# A nanobody against a sigma-70 region 2 domain

The target is an RNA polymerase sigma-70 region 2 domain-containing protein from the Terrabacteria group.

Target sequence: MNKWNYHNYEYAINENMYLVYLLVAKFKVSYQVRDDLLQAGFRGLIKAIRVFDLQKGCQFSKFAIPIILESIKIRLRSIEINEDEVVNLVTSCISAK

Starting nanobody, numbered sequentially rather than by an antibody scheme: QVQLVESGGGLVQAGGSLRLSCAASRSIFRFNPMGWYRQAPGKQRELVADIFSNGGTDYADSVKGRFTIARDNAKNTAYLQMNSLKPEDTAVYYCNAIRFRGPLVFLWGQGTQVTVSS

Here is the predicted structure of the unmutated complex.
């Protein structure tokens, strides 16, 4: 079982935090709601980093995006804000190198 | 300058309880996730629990149901309640904060020893 140590953890967050900003930016919400979504997205990124198996041979971004999006959607549901369908479009666009 | 202050460690018998505290400045605590890690003799440092400012929590499988992480925003303090302690929980416990707005900053406490005797 591959586990991240704290040195790899910091590096992985630094390399991938842009995904959180990119995904949250696709939701058309108030500044206060966007701040909440950044928290949720960051939590999703942390979960993805913890469980990512480096031996799978897939890009981390392809693995992480659904996890980050699910965390964001869970938070949106708890705020009762309707989202548009832009999230699906972002998923296909982010998979490119 | 010390920005995370841990307390609450000590020696306890198996089956006992301890509560760890981690006090932080408002600027660190506000809007940032807080967490607890531990390092047992001969092992790598591992996550125990974390808590996000929106109340979301995550736990290592080995502590689920026994440990509870909480935050008190009025006191800028995170707590780790450790119940049903086992000798395998013996470790140095570290508080952690990640400031993710602006430049990423990873902050660690000095650690507090928890020793669980059989």
């Amino acid at each position: 079982m591959n586990k991240w140590n704290y040195h790899n953890y910091e590096y992985a967050i630094n390399e991938n935090m842009y995904l959180v900003y990119l995904l949250v930016a696709k939701f058309k919400v108030s500044y206060q709601v966007r701040d909440d979504l950044l928290q949720a997205g960051f939590r999703g990124l942390i979960k993805a980093i913890r469980v990512f198996d480096l031996q799978k041979g897939c890009q981390f971004s392809k693995f992480a995006i659904p996890i980050i999006l699910e965390s964001i959607k869970i938070r949106l549901r708890s705020i009762e804000i309707n989202e548009d369908e832009v999230v699906n479009l972002v998923t296909s666009c982010i998979s490119a190198k | 300058q010390v920005q995370l202050v841990e307390s609450g460690g000590g020696l306890v018998q198996a089956g006992g309880s301890l509560r760890l505290s981690c006090a932080a400045s408002r600027s660190i605590f506000r809007f940032n996730p807080m967490g607890w890690y531990r390092q047992a003799p001969g092992k790598q440092r591992e996550l125990v629990a974390d808590i996000f400012s929106n109340g979301g929590t995550d736990y290592a499988d080995s502590v689920k149901g026994r440990f509870t992480i909480a935050r008190d925003n009025a006191k800028n303090t995170a707590y780790l309640q450790m119940n049903s302690l086992k000798p395998e929980d013996t470790a140095v416990y570290y508080c952690n904060a990640i400031r993710f707005r602006g430049p990423l900053v990873f902050l660690w406490g000095q650690g507090t020893q928890v020793t669980v005797s059989s």

Every structure and binding outcome here is computed, not measured.

## CDR3 and CDR1

The first mutant combines I98V and F106R in the binder's CDR3. I98 rests against the target's F42, and F106 against its E10 and I13. Predicted affinity decreases, so the starting design remains the running best. The mutant cannot be placed reliably on the target. Shortening one hydrophobic side chain and replacing another with a charged one probably weakens the packing, though their effects cannot be separated.

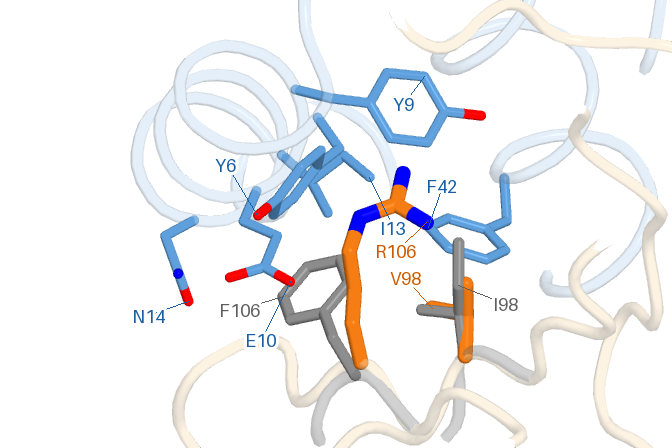
F106R and I98V overlaid on the earlier pose near target Y9, E10, I13 and F42, with old side chains gray, new ones orange and target residues blue. These views use one predicted model apiece and draw its polar contacts as dashes; only those that persist from model to model count as bonds in the text.

R30S changes a CDR1 arginine that has no consistent contact with the target. Predicted affinity holds steady, and the substitution is not kept. The serine makes no lasting contact either, which suggests little depends on this side chain. Elsewhere, the binder's Q44 now meets the target's N5.

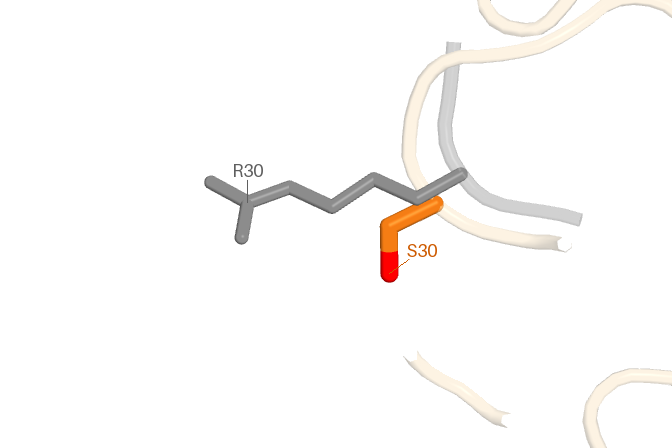
R30S, with no target residue close enough to draw.

## CDR2 and the target's R43

The next mutant pairs F52Y with L104F. The binder's F52 lies against target F42, R43 and I46, while its L104 touches target I13 and N14. Predicted binding is about the same, and neither substitution is kept. The pose shifts, however: Y52 moves to target D36, Q39, A40 and R75, and F104 adds target M17 to the leucine's contacts. The binder's T57 loses its backbone hydrogen bond to target R43. Gains and losses may roughly cancel.

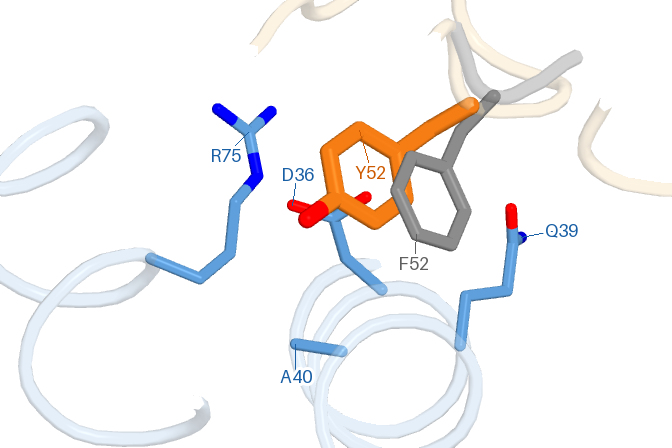
F52Y near target D36, Q39, A40 and R75, with the old binder overlaid on the new pose.

F52Y is then combined with R101G, taking in both the binder's ring on target F42, R43 and I46 and its salt bridge to target D35. This mutant is predicted to bind worse than the running best, and no dependable pose emerges. Glycine cannot form the salt bridge and makes a loop more flexible, either of which could hurt, but the tyrosine may also contribute.

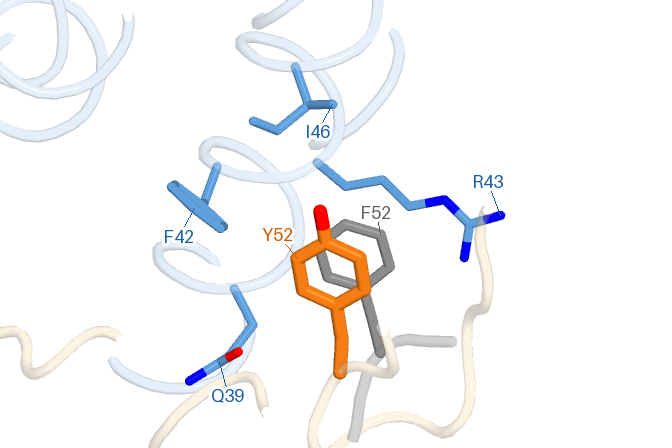
F52Y beside target Q39, F42, R43 and I46.

D58T alone replaces a CDR2 aspartate that forms a salt bridge with the target's R43. Predicted affinity decreases, and the starting design stays ahead. The mutant's placement is too uncertain to read contacts from, but the loss belongs to this substitution. Neutral threonine probably suits this basic patch of the target less well than a carboxylate does.

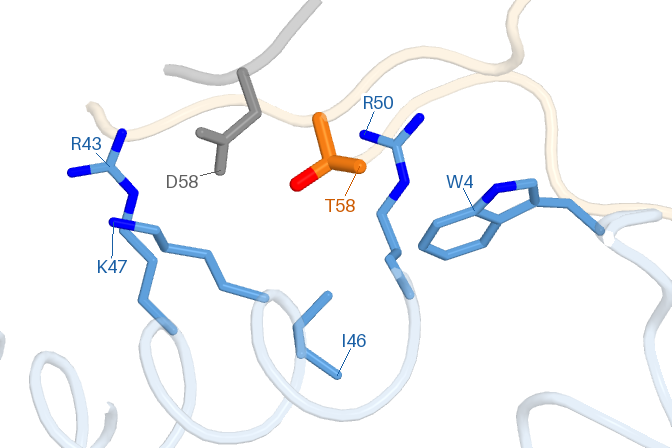
D58T near target R43, I46, K47 and R50.

## Around the target's F42 and R43

P33L and F100Y come together. The binder's P33 touches target F42. Its F100 contacts target M17, L38 and Q39, and its backbone hydrogen-bonds to target Y21. Predicted affinity increases, making this the running best, with both substitutions carried forward.

L33 only grazes target I46, while Y100 keeps the backbone bond and lies against target Q39 and F42. The binder's Y37 gains a hydrogen bond to target R50 and its F106 reaches target Y9, although its I98 leaves target F42. The benefit may come from a small resettling of the interface, and this pair does not reveal which substitution drives it.

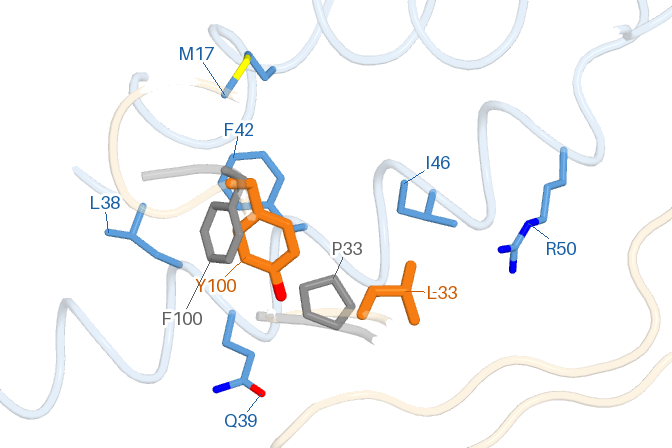
F100Y and P33L among target M17, L38, Q39, F42, I46 and R50.

G56D puts an aspartate in place of a CDR2 glycine that just brushes the target's R43. Predicted affinity is essentially unchanged, so the running best keeps its glycine. The aspartate also only brushes R43. Opposite charges can sit near each other without finding the geometry for a salt bridge.

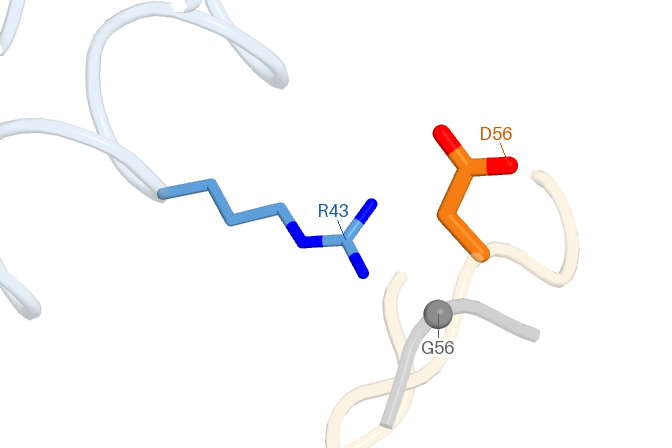
G56D beside target R43.

The next substitutions are T57N and Y100R. The binder's T57 bonds through its backbone to target R43, and its Y100 lies on target Q39 and F42 with a backbone bond to target Y21. The mutant is predicted to bind worse and is set aside. N57 has no stable contact, while R100 pairs with target D35 and touches target L38. The binder's D58 trades target R43 for R50. The new charge pairs apparently do not repay the lost aromatic packing and hydrogen bonds.

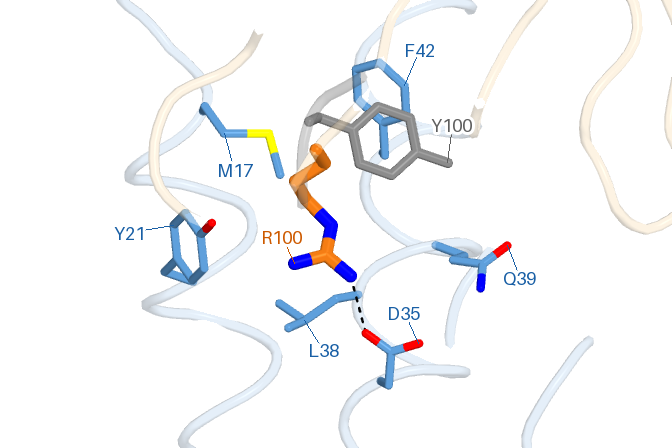
Y100R near target Y21, D35, L38, Q39 and F42.

G56D returns alongside G102S. The binder's G56 lightly touches target R43, and its G102 skims target M17 and Y21. Predicted affinity increases, and both substitutions enter the running best. This time D56 forms a salt bridge with R43, though S102 has no consistent contact. The binder's L33 and I98 reach target F42, and its Y100 reaches target M17.

Since G56D alone made no difference, the gain seems to need S102, by itself or together with D56. Serine allows fewer backbone conformations than glycine and may steady CDR3.

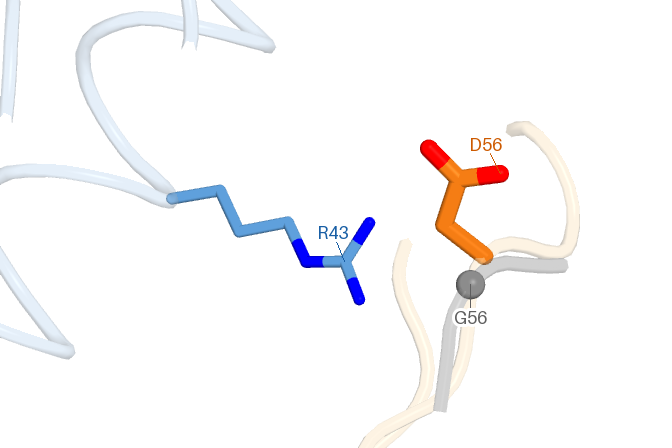
G56D with target R43.

Y100F restores the binder's original phenylalanine. The tyrosine currently contacts target M17, L38, Q39 and F42, and hydrogen-bonds to the backbone of Q39. This mutant is predicted to bind better and becomes the running best. F100 settles against target I13, F42 and I46, with its backbone bonded to target Y21. The binder's L104 gains target M17, while its L33 and I98 leave target F42.

Without the hydroxyl, the ring probably fits a more hydrophobic spot. The result also hints that P33L drove the earlier gain, although the surrounding sequence has since changed.

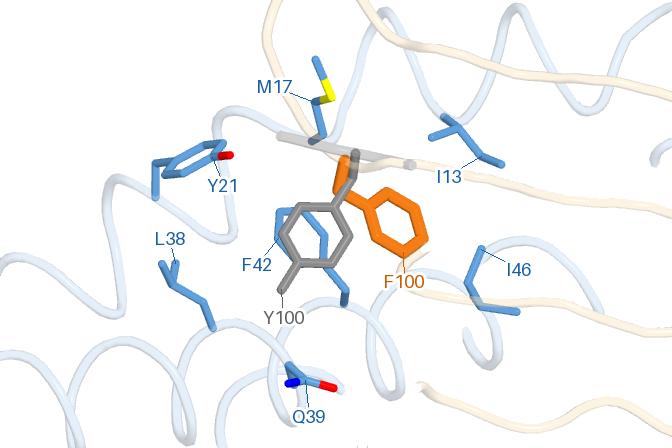
Y100F among target I13, M17, Y21, Q39, F42 and I46.

## The rim and core of the interface

S102R lengthens a CDR3 residue that is only in light contact with the target's M17. Predicted affinity stays level, so the serine remains. The arginine does lie against M17, but an added contact need not mean added affinity. This position seems to accept both small and long polar side chains.

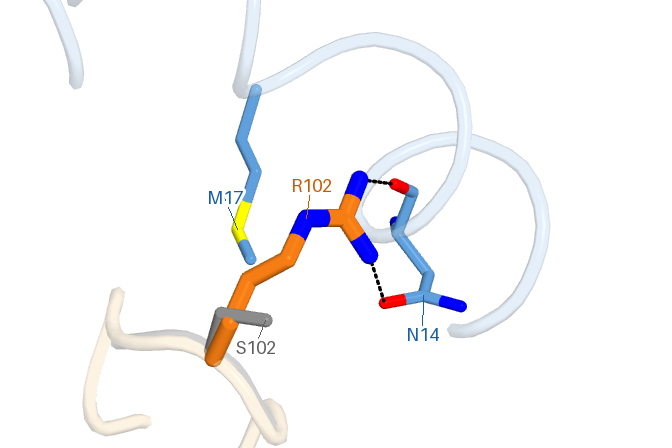
S102R near target N14 and M17.

L33A is paired with F52Y. In the running best, L33 touches target I46 and F52 covers target F42 and R43. Predicted affinity decreases, and neither is kept. A33 makes no steady contact, and Y52 holds R43 but loses F42. Both positions give up hydrophobic packing, a plausible cause that cannot be assigned to just one.

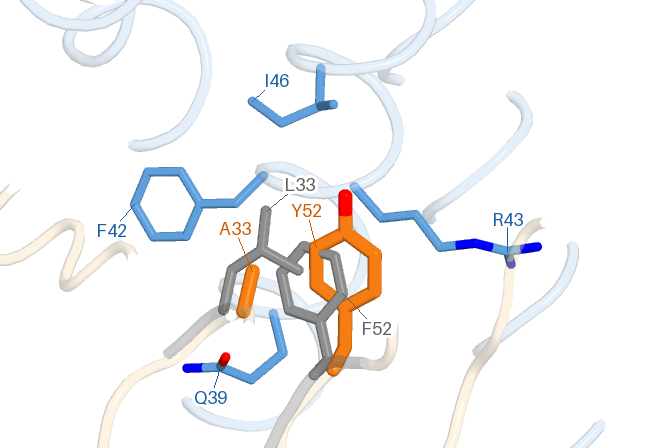
F52Y and L33A near target Q39, F42, R43 and I46.

I28T and R30S alter two CDR1 residues, neither in regular contact with the target. The mutant is predicted to bind about as well as the running best, which stays as it is. The new side chains make no regular contact either, again suggesting that this stretch contributes little.

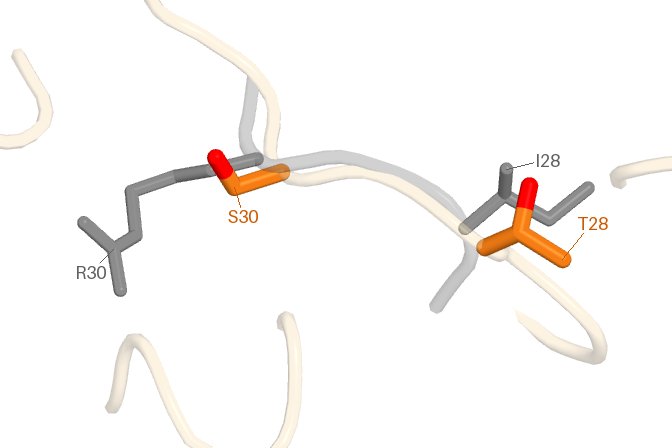
I28T and R30S, with no target residue near enough to show.

## The target's basic patch and the face around Y9 and I13

D58Q and N96W change the binder's salt-bridge partner for target R43 and an asparagine that grazes target Y9. Predicted affinity decreases sharply, and the mutant is dropped. Q58 touches R43 without a charge to pair with it, and W96 presses against Y9. The pose shifts, and the binder's Y37 loses its hydrogen bonds to target Y9 and R50. The missing charge fits the D58T result, and the bulky tryptophan may also push the binder out of position.

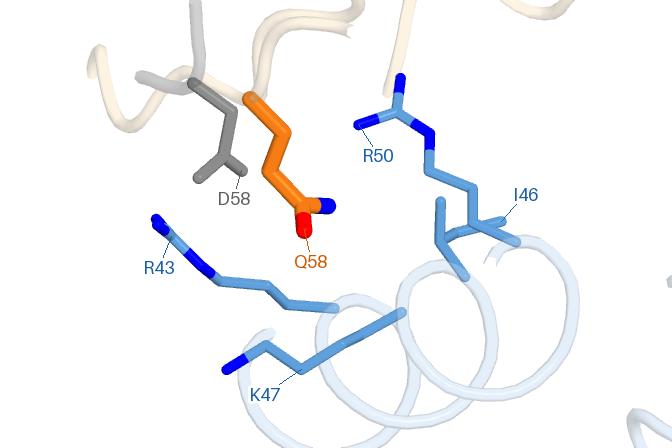
D58Q near target R43, I46, K47 and R50.

D58F and I98F replace that same salt-bridging aspartate and a CDR3 isoleucine that only skims target Y9 and I13. This mutant is predicted to bind far worse than the running best. F58 lies along target R43 and K47, and F98 contacts target I13 and F42. Meanwhile, the binder's F52 loses target F42 and its F100 loses target I13. The ring at 98 may crowd out these neighbors, while the ring at 58 cannot balance the target's positive charge.

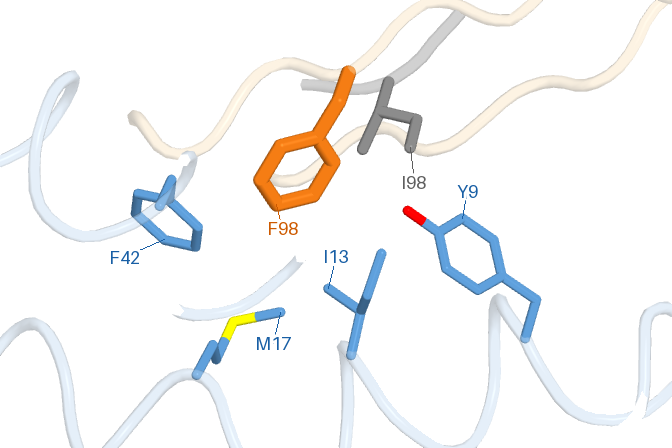
I98F among target Y9, I13, M17 and F42.

S53E replaces a CDR2 serine that hydrogen-bonds to the target's Q39. There is no appreciable change in predicted affinity, and the serine stays. E53 has only slight contact with Q39, and the binder's D58 switches its salt bridge from target R43 to R50. The serine's bond appears dispensable, and D58 may be able to serve with either arginine.

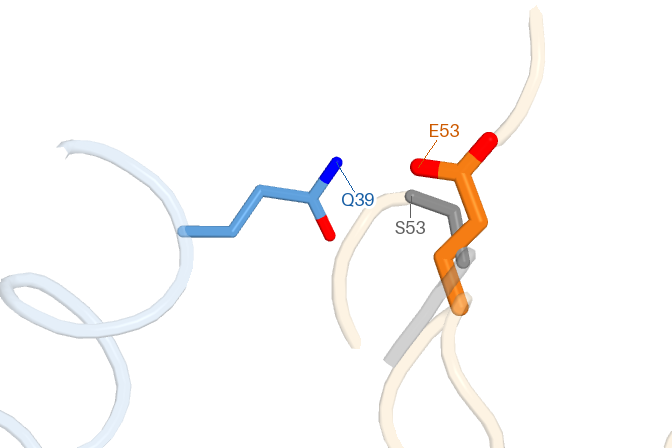
S53E beside target Q39.

F52Q and F106H act on two of the binder's aromatic contacts: F52 on target F42 and R43, and F106 on target Y9, E10 and I13. Predicted affinity decreases greatly, so the running best stands. No reliable pose is found. Making both sites more polar probably removes too much hydrophobic packing, though each one's share is unknown.

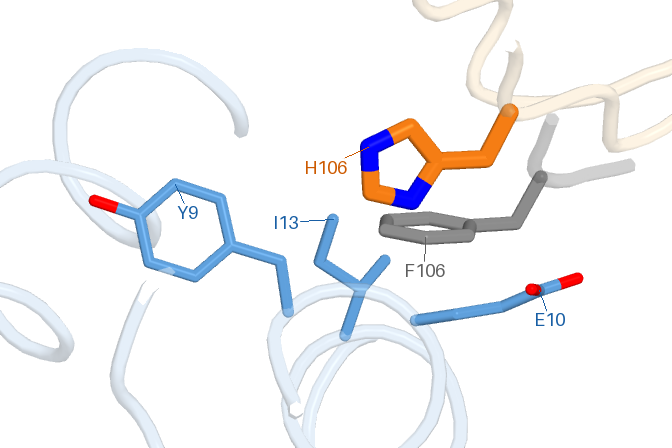
F106H near target Y9, E10 and I13.

F52D comes with L104H. The binder's F52 again starts on target F42 and R43, and its L104 on target I13, N14 and M17. The mutant is predicted to bind worse and is not kept. D52 hydrogen-bonds to target Q39 and forms a salt bridge with target R43. H104 bonds to N14 and touches M17. However, contact with F42 and I13 is lost at these positions, and the binder's D56, T57 and D58 all lose interactions with R43. The new aspartate may simply displace existing partners while hydrophobic packing is sacrificed.

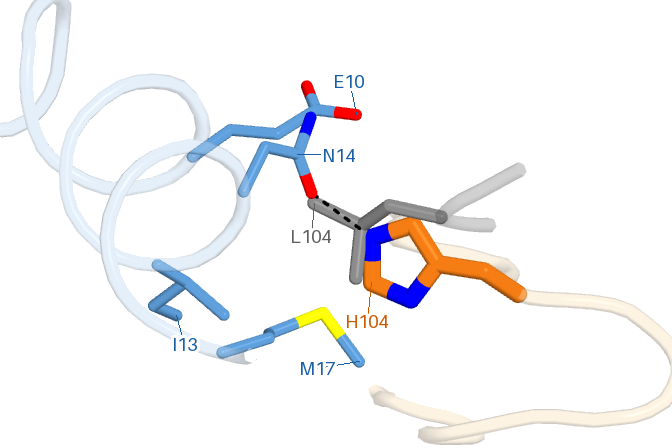
L104H near target E10, I13, N14 and M17.

## The interface as a whole

The overall best design carries P33L, G56D and G102S, with position 100 back to phenylalanine. It is predicted to bind far better than the starting design, and its modelled interface is moderately confident.

Best design: QVQLVESGGGLVQAGGSLRLSCAASRSIFRFNLMGWYRQAPGKQRELVADIFSNGDTDYADSVKGRFTIARDNAKNTAYLQMNSLKPEDTAVYYCNAIRFRSPLVFLWGQGTQVTVSS

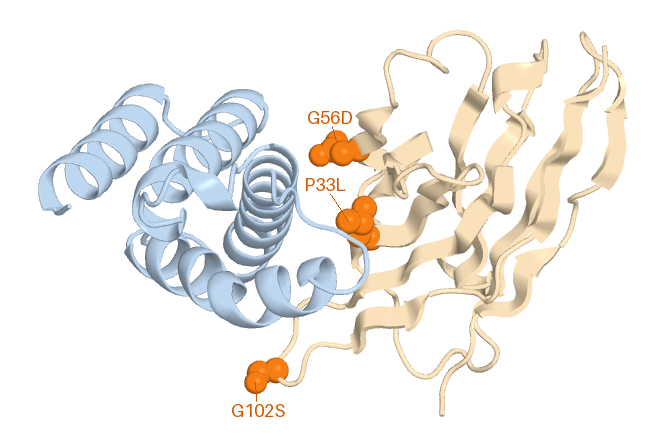
The final complex, with the target pale blue, the binder pale orange and side chains that differ from the start as orange spheres.

The predictions favor hydrophobic side chains over the target's Y9, I13, M17, F42 and I46, supplied by the binder's L33, F52, F100, L104 and F106. At 100, phenylalanine is favored over tyrosine in a direct comparison. The evidence for the other positions comes from paired substitutions and is less certain.

They also favor acidic residues facing the target's R43 and R50. The binder's D58 has the clearest support, since every mutant lacking it is predicted to bind worse. Its D56 also pairs with target R43, and its D50 with target R50. Hydrogen bonds from the binder's Y37 and the backbones of T57 and F100 complete the polar contacts. Binder positions 28, 30 and 53 tolerate the substitutions tried, and 102 takes serine or arginine.

The predictions argue against removing the charge at 58, shrinking L33, or trading the hydrophobic contacts for strongly polar ones, even when new salt bridges form. Large rings at 96 and 98 also warrant caution, though each was tried only alongside the loss of D58.